Student: How does a binder grip a surface where greasy side chains sit among charged ones? My target is a HemN C-terminal domain-containing protein from Oscillospiraceae.

The target sequence is: MSLTMLEEKTCSVFDIINSYNGITIEELIDNLNSKYADSFFFNAHVTLDDLIETNVLIGRLKIDNGCIFITERGKQYLNTLK

The starting nanobody is: EVQLVESGGGLVQAGGSLRLSCAASGFTVSKYSMYWYRQAPGKEREWVAAINDAGIKAYADSVKGRFTISRDNSKNTVYLQMNSLKPEDTAVYYCNVLIRPAPYKYATYWGQGTQVTVSS

The predicted pose of the binder on its target:
Amino acid sequence: MSLTMLEEKTCSVFDIINSYNGITIEELIDNLNSKYADSFFFNAHVTLDDLIETNVLIGRLKIDNGCIFITERGKQYLNTLK
Amino acid sequence: EVQLVESGGGLVQAGGSLRLSCAASGFTVSKYSMYWYRQAPGKEREWVAAINDAGIKAYADSVKGRFTISRDNSKNTVYLQMNSLKPEDTAVYYCNVLIRPAPYKYATYWGQGTQVTVSS
Repeated sequence: MSLTMLEEKTCSVFDIINSYNGITIEELIDNLNSKYADSFFFNAHVTLDDLIETNVLIGRLKIDNGCIFITERGKQYLNTLK
Repeated sequence: EVQLVESGGGLVQAGGSLRLSCAASGFTVSKYSMYWYRQAPGKEREWVAAINDAGIKAYADSVKGRFTISRDNSKNTVYLQMNSLKPEDTAVYYCNVLIRPAPYKYATYWGQGTQVTVSS
């Protein structure tokens, strides 16, 4: 694959978040499980929690009132992965 | 109970400096990622800077090189040093913490904000 595994997982997660105006972690997990039910999406190296927290730290995502939002910085990054 | 209290805002001329403080209680600032956000009138709240538990810092492009996030663990306080201020930095500045009490659980807490006004 031309993207790293982490970049591909990030793209998948960001695409889902981008399709909502705020999504809970439970909704995000439900979306991922529905889309990737037969695949090994998460591994021992990077959990979904780690991915979210890292991208909140660097301003690509934000969390407010239990909902996860993609930011303009996050949308710009997502565009670089497509 | 988690509380964040921002202070240090005010009116300043363009090119000037301010230091914002965020006094925290109910948790230890060095254990979590701490954030500064700002909200200008009529705009969405935007990310400005962050510092994680390891001391790694990140900044929005619009403030990089001018703003510095830091913390003083003995005072349980996070700072935002703002230099070379511009009128577009005018906003209410909010301190924020992300606490992860369990896997896949997120609690966010916000201060009430402190106003920064930069005049030309």

Tutor: It has to cover hydrophobic residues, such as the target's I25, I52, V56, L57 and I63, while accommodating acidic neighbours such as D49 and E53. Numbering is sequential along each chain, not by an antibody scheme. All structures here are model-generated, and their effects on binding are predicted, not measured.

Student: What does Y106I do in the binder's CDR3?

Tutor: Predicted affinity is far lower. The tyrosine lies against the target's I25, I52 and I63 and hydrogen-bonds to D49, whereas the model cannot place the isoleucine variant with confidence. A short, branched side chain probably cannot fill the ring's space.

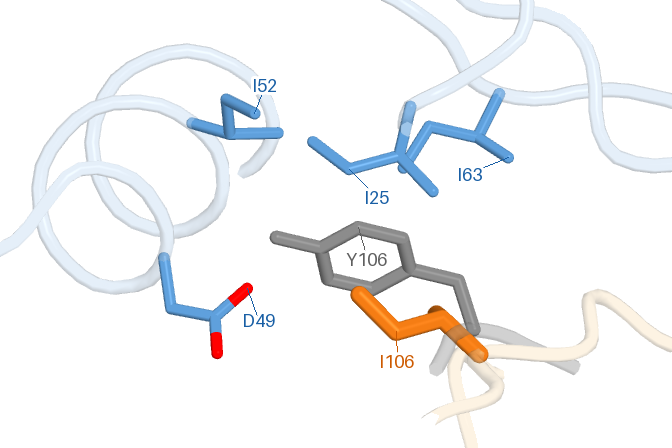
Y106I laid onto the parent's pose near target I25, D49, I52 and I63, with the old side chain gray, the new one orange and target residues blue. The close-ups each come from a single predicted structure, whose polar contacts are dashed; the text counts only contacts that most of the models share.

Student: And L98D, in the same loop?

Tutor: It is much less likely to bind, by the model, and has no reliable pose. The leucine touches the target's I63. Aspartate presumably pays for burying a charge on that hydrophobic surface, near the target's acidic E53.

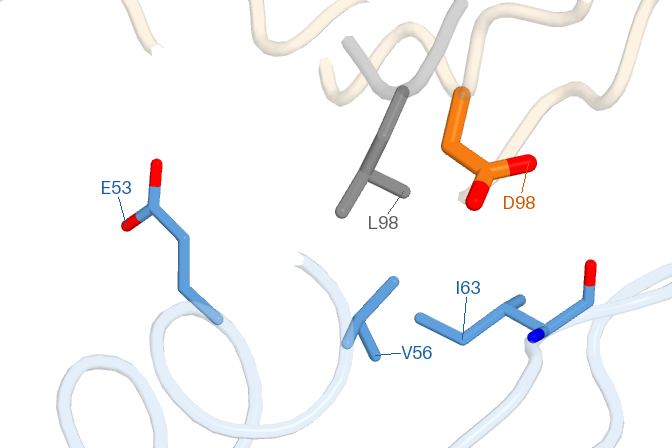
L98D with target E53, V56 and I63.

Student: What about N52S in CDR2, together with P103R and Y106F in CDR3?

Tutor: The combination is expected to help, and becomes the parent sequence. S52 keeps the asparagine's contact with the target's L57, while R103 only grazes the target's F42 and D49. F106 stays against the target's I52 and I63 but lacks the hydrogen bond to D49, so that bond appears dispensable. The binder's L98 also gains contact with the target's E53 and V56, and its Y104 with F42. No single edit can take the credit.

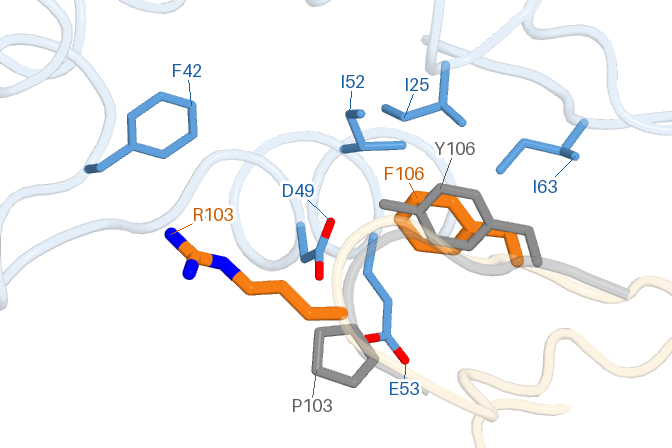
Y106F and P103R with target I25, F42, D49, I52, E53 and I63.

Student: Suppose the binder then takes F106K?

Tutor: That is expected to hurt badly. The ring's contacts with the target's D49, I52 and I63 give way to an uncertain pose. Although lysine could in principle pair with an acid, this mostly hydrophobic spot seems to want an aromatic ring.

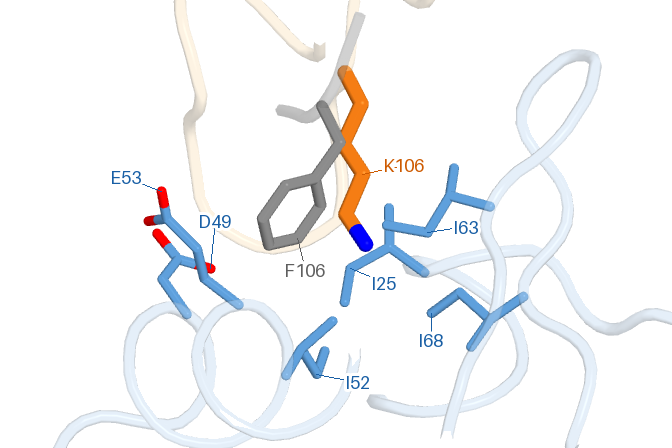
F106K laid onto the parent's pose near target I25, D49, I52, E53, I63 and I68.

Student: How does Y104G fare in CDR3?

Tutor: Predicted affinity drops sharply. The tyrosine covers the target's I29, F42, L48 and D49, with a backbone hydrogen bond to D49. Glycine merely brushes the target's I25 and D49, and that bond is gone. The binder's R100 gains a bond to the D49 backbone, but this apparently cannot offset the lost packing and a floppier loop.

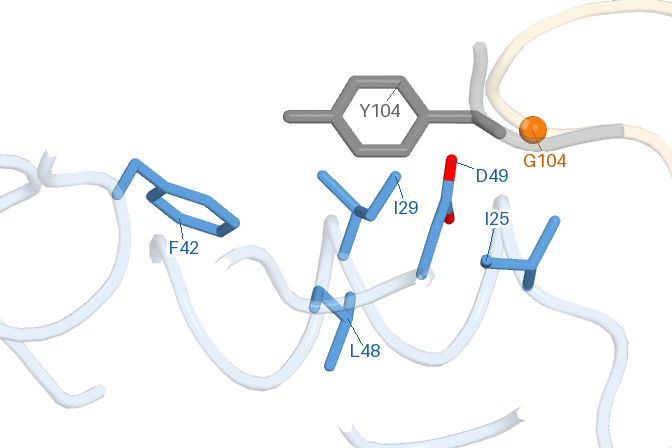
Y104G with target I25, I29, F42, L48 and D49.

Student: And Y104F?

Tutor: This variant is less likely to bind, by the model. Phenylalanine keeps the backbone bond to the target's D49 and touches I25 and I29, but leaves F42 and L48. Perhaps a wholly nonpolar ring suits this partly acidic spot less well.

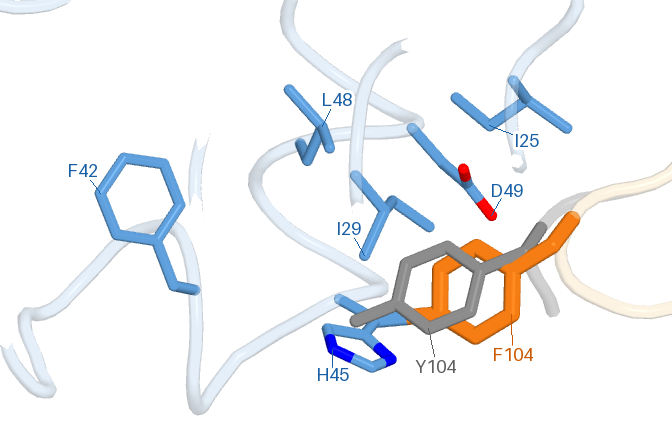
Y104F with target I25, I29, F42, H45, L48 and D49.

Student: What about Y104H?

Tutor: Predicted affinity is higher, and the edit joins the parent sequence. Histidine makes the same contacts as phenylalanine, likewise leaving the target's F42 and L48, but adds a side-chain hydrogen bond to D49. That comparison suggests the benefit comes from a ring that can both pack and bond to the acid.

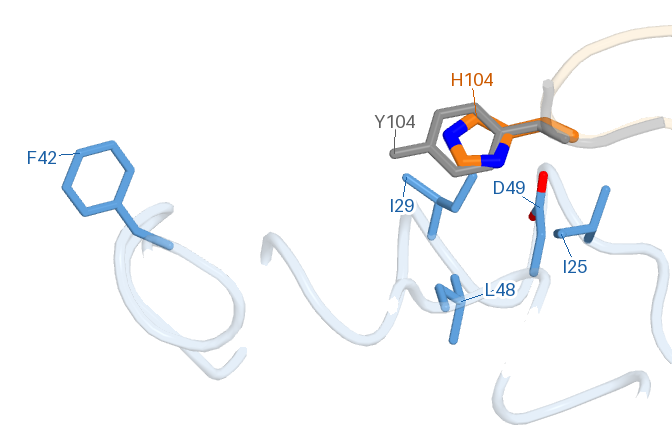
Y104H with target I25, I29, F42, L48 and D49.

Student: What does A58Y do in the binder's CDR2?

Tutor: It is expected to help, so it is carried forward. Alanine reaches only the target's I58, while tyrosine spans L57 and I58, plausibly burying more hydrophobic surface. Elsewhere, the binder's W110 settles against the target's D64, and its L98 loses touch with E53.

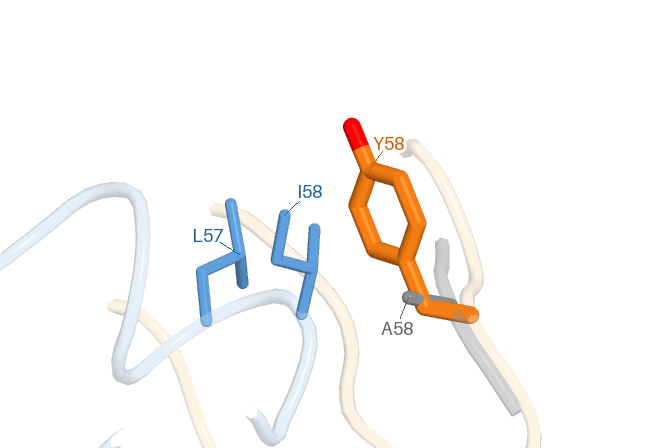
A58Y with target L57 and I58.

Student: And A102G in CDR3?

Tutor: Predicted affinity is about the same, so the parent sequence stays. Alanine has no lasting target contact, and glycine only skims the target's D49. The binder's K105 loses a salt bridge to the target's E26, and its F106 loses contact with I25, at no evident cost.

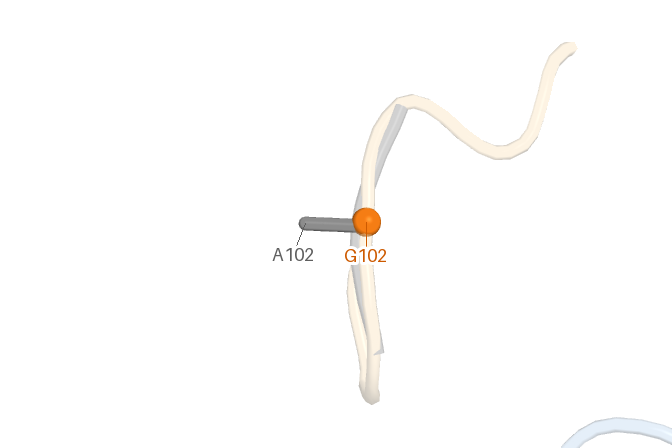
A102G, with no target residue close enough to draw.

Student: Does A54G in CDR2 change anything?

Tutor: The model sees little difference, and the edit is not kept. Neither residue steadily contacts the target, which probably explains why, though the binder's L98 does regain the target's E53.

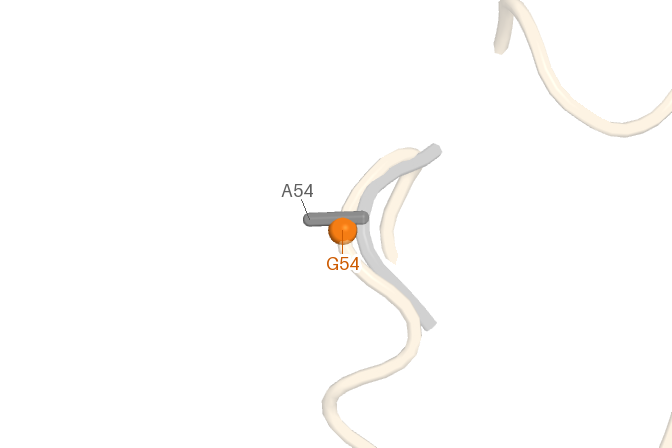
A54G, with no target residue near enough to show.

Student: What about Y35H in CDR1?

Tutor: That edit is expected to hurt. Both rings rest on the target's V56 and L57, but only the parent's tyrosine hydrogen-bonds to the L57 backbone. Histidine is probably too short to reach it. Renewed contact between the binder's L98 and the target's E53 does not make up the difference.

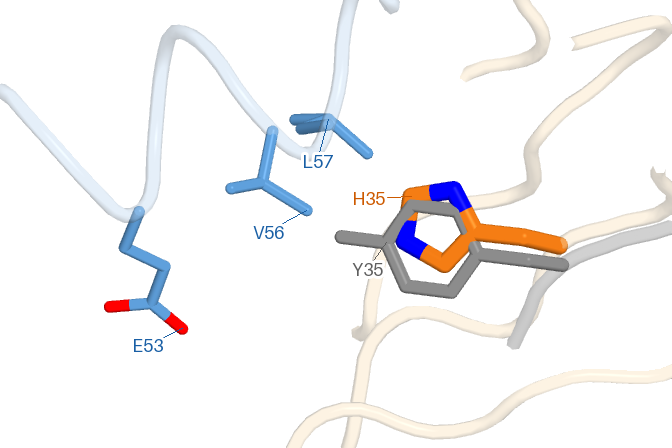
Y35H with target E53, V56 and L57.

Student: How does the binder take L98Y?

Tutor: Predicted affinity is lower. Tyrosine meets the target's V56 and I63 just as leucine does, but packing is lost between the binder's Y37 and the target's K62, its R100 and E53, and its T108 and I63. The bulkier ring may nudge its neighbours away.

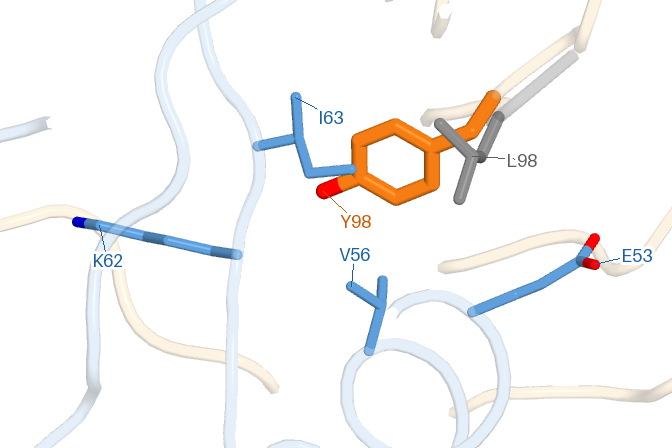
L98Y with target E53, V56, K62 and I63.

Student: And T108S in CDR3?

Tutor: It is about as likely to bind, by the model, so threonine stays. Serine keeps the contact with the target's I63 and adds a hydrogen bond to its backbone. An extra bond need not be a net gain, perhaps because it replaces one to water.

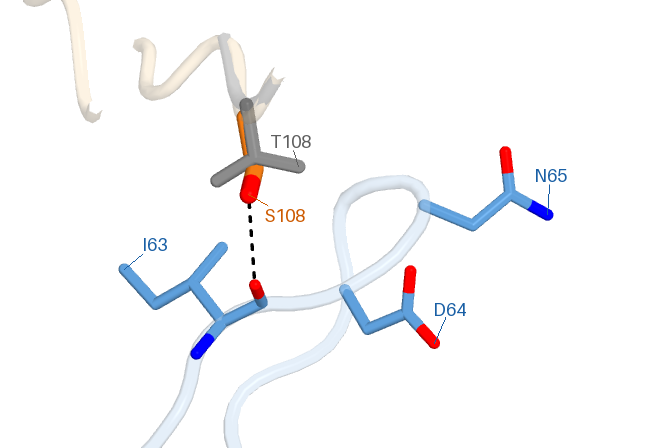
T108S with target I63, D64 and N65.

Student: What happens with A54V in CDR2?

Tutor: It is expected neither to help nor to hurt, and is left out. Like alanine and glycine, valine finds no steady partner on the target, so its extra bulk seems to go unused.

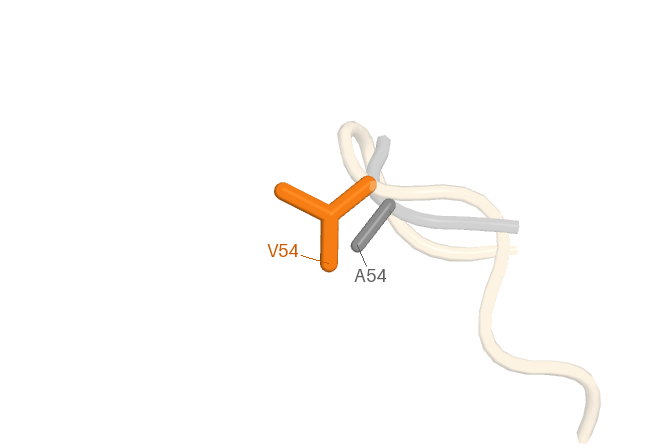
A54V, with no target residue within drawing range.

Student: What if S52N restores the binder's original asparagine?

Tutor: Predicted affinity hardly moves, and serine remains. Either residue touches the target's L57. The binder's W47 gains a hydrogen bond to that residue's backbone, while its A50 loses packing with L57 and its W110 with D64. This suggests the earlier triple edit owed its gain more to P103R, Y106F or both.

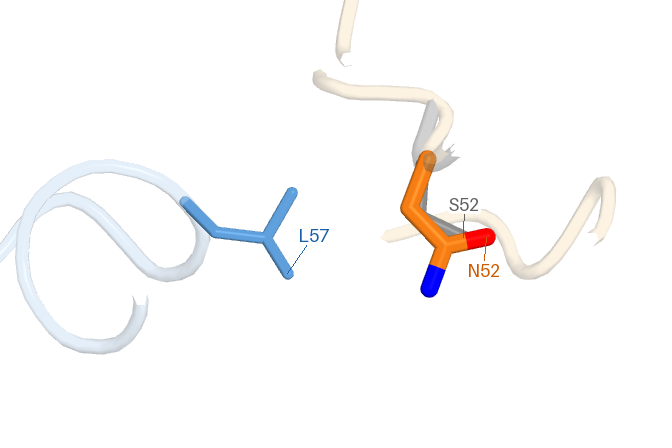
S52N with target L57.

Student: And S33N in CDR1, with L98F and H104R in CDR3?

Tutor: Together they make the binder far less likely to bind, by the model. N33 sits against the target's L57, which serine only grazed. F98 adds the target's E53 to V56 and I63, and R104 trades histidine's side-chain hydrogen bond for a salt bridge to D49. The binder's R100 loses its packing against the target's E53, as it did with L98Y, so crowding may contribute. Still, the contacts do not explain so large a drop, and no one edit can be blamed.

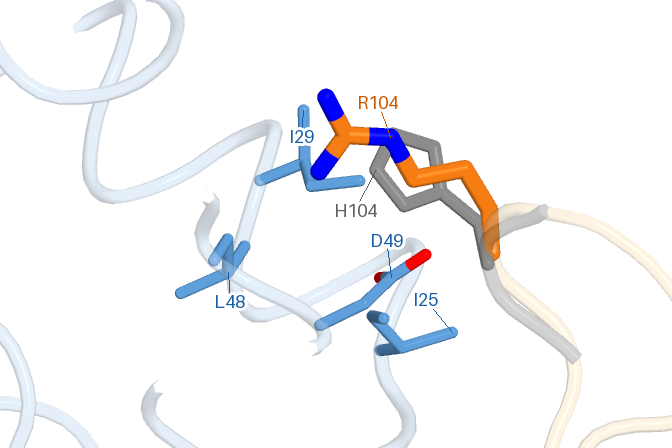
H104R with target I25, I29, L48 and D49.

Student: What does R100E do in CDR3?

Tutor: It is expected to hurt severely. Arginine lies along the target's D49 and E53 and forms salt bridges with D50 and E53. With glutamate, no dependable pose emerges, most likely because a negative charge now faces a cluster of acids.

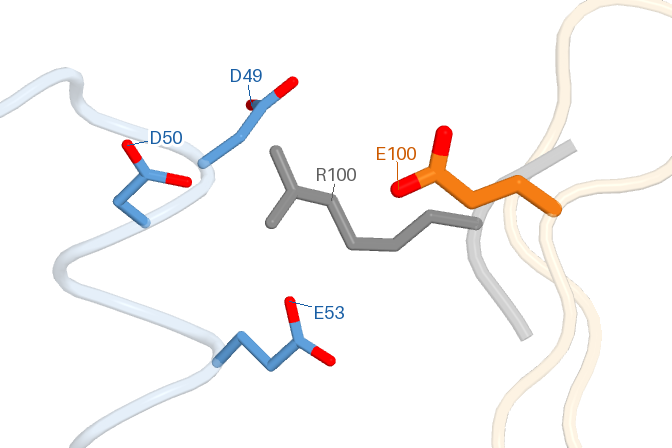
R100E laid onto the parent's pose near target D49, D50 and E53.

Student: Which design comes out best overall?

Tutor: The one carrying N52S, A58Y, P103R, Y104H and Y106F. Its modelled interface is confident, and its predicted affinity is far higher than the starting nanobody's.

Its sequence is: EVQLVESGGGLVQAGGSLRLSCAASGFTVSKYSMYWYRQAPGKEREWVAAISDAGIKYYADSVKGRFTISRDNSKNTVYLQMNSLKPEDTAVYYCNVLIRPARHKFATYWGQGTQVTVSS

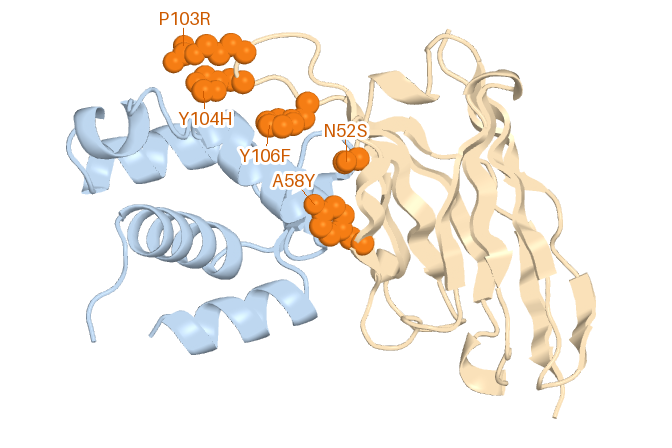
The final complex, with the target pale blue, the binder pale orange and side chains that differ from the start as orange spheres.

Student: So what does this target want from a binder?

Tutor: The predictions favor hydrophobic cover, with polar groups placed where they have partners. In CDR3, that means an aromatic ring at 106 over the target's I25, I52 and I63, leucine at 98 against V56 and I63, arginine at 100 facing D50 and E53, and histidine at 104 bonding to D49. Around the target's L57, they favor tyrosines at binder positions 35 and 58. The framework's W47, D61 and W110 also contact the target, though their importance is untested, while binder positions 52, 54, 102 and 108 tolerate the small changes tried.

The predictions argue against acids at binder positions 98 and 100, tyrosine's bulk at 98, a shorter ring at 35, glycine or phenylalanine at 104, and giving up the aromatic ring at 106.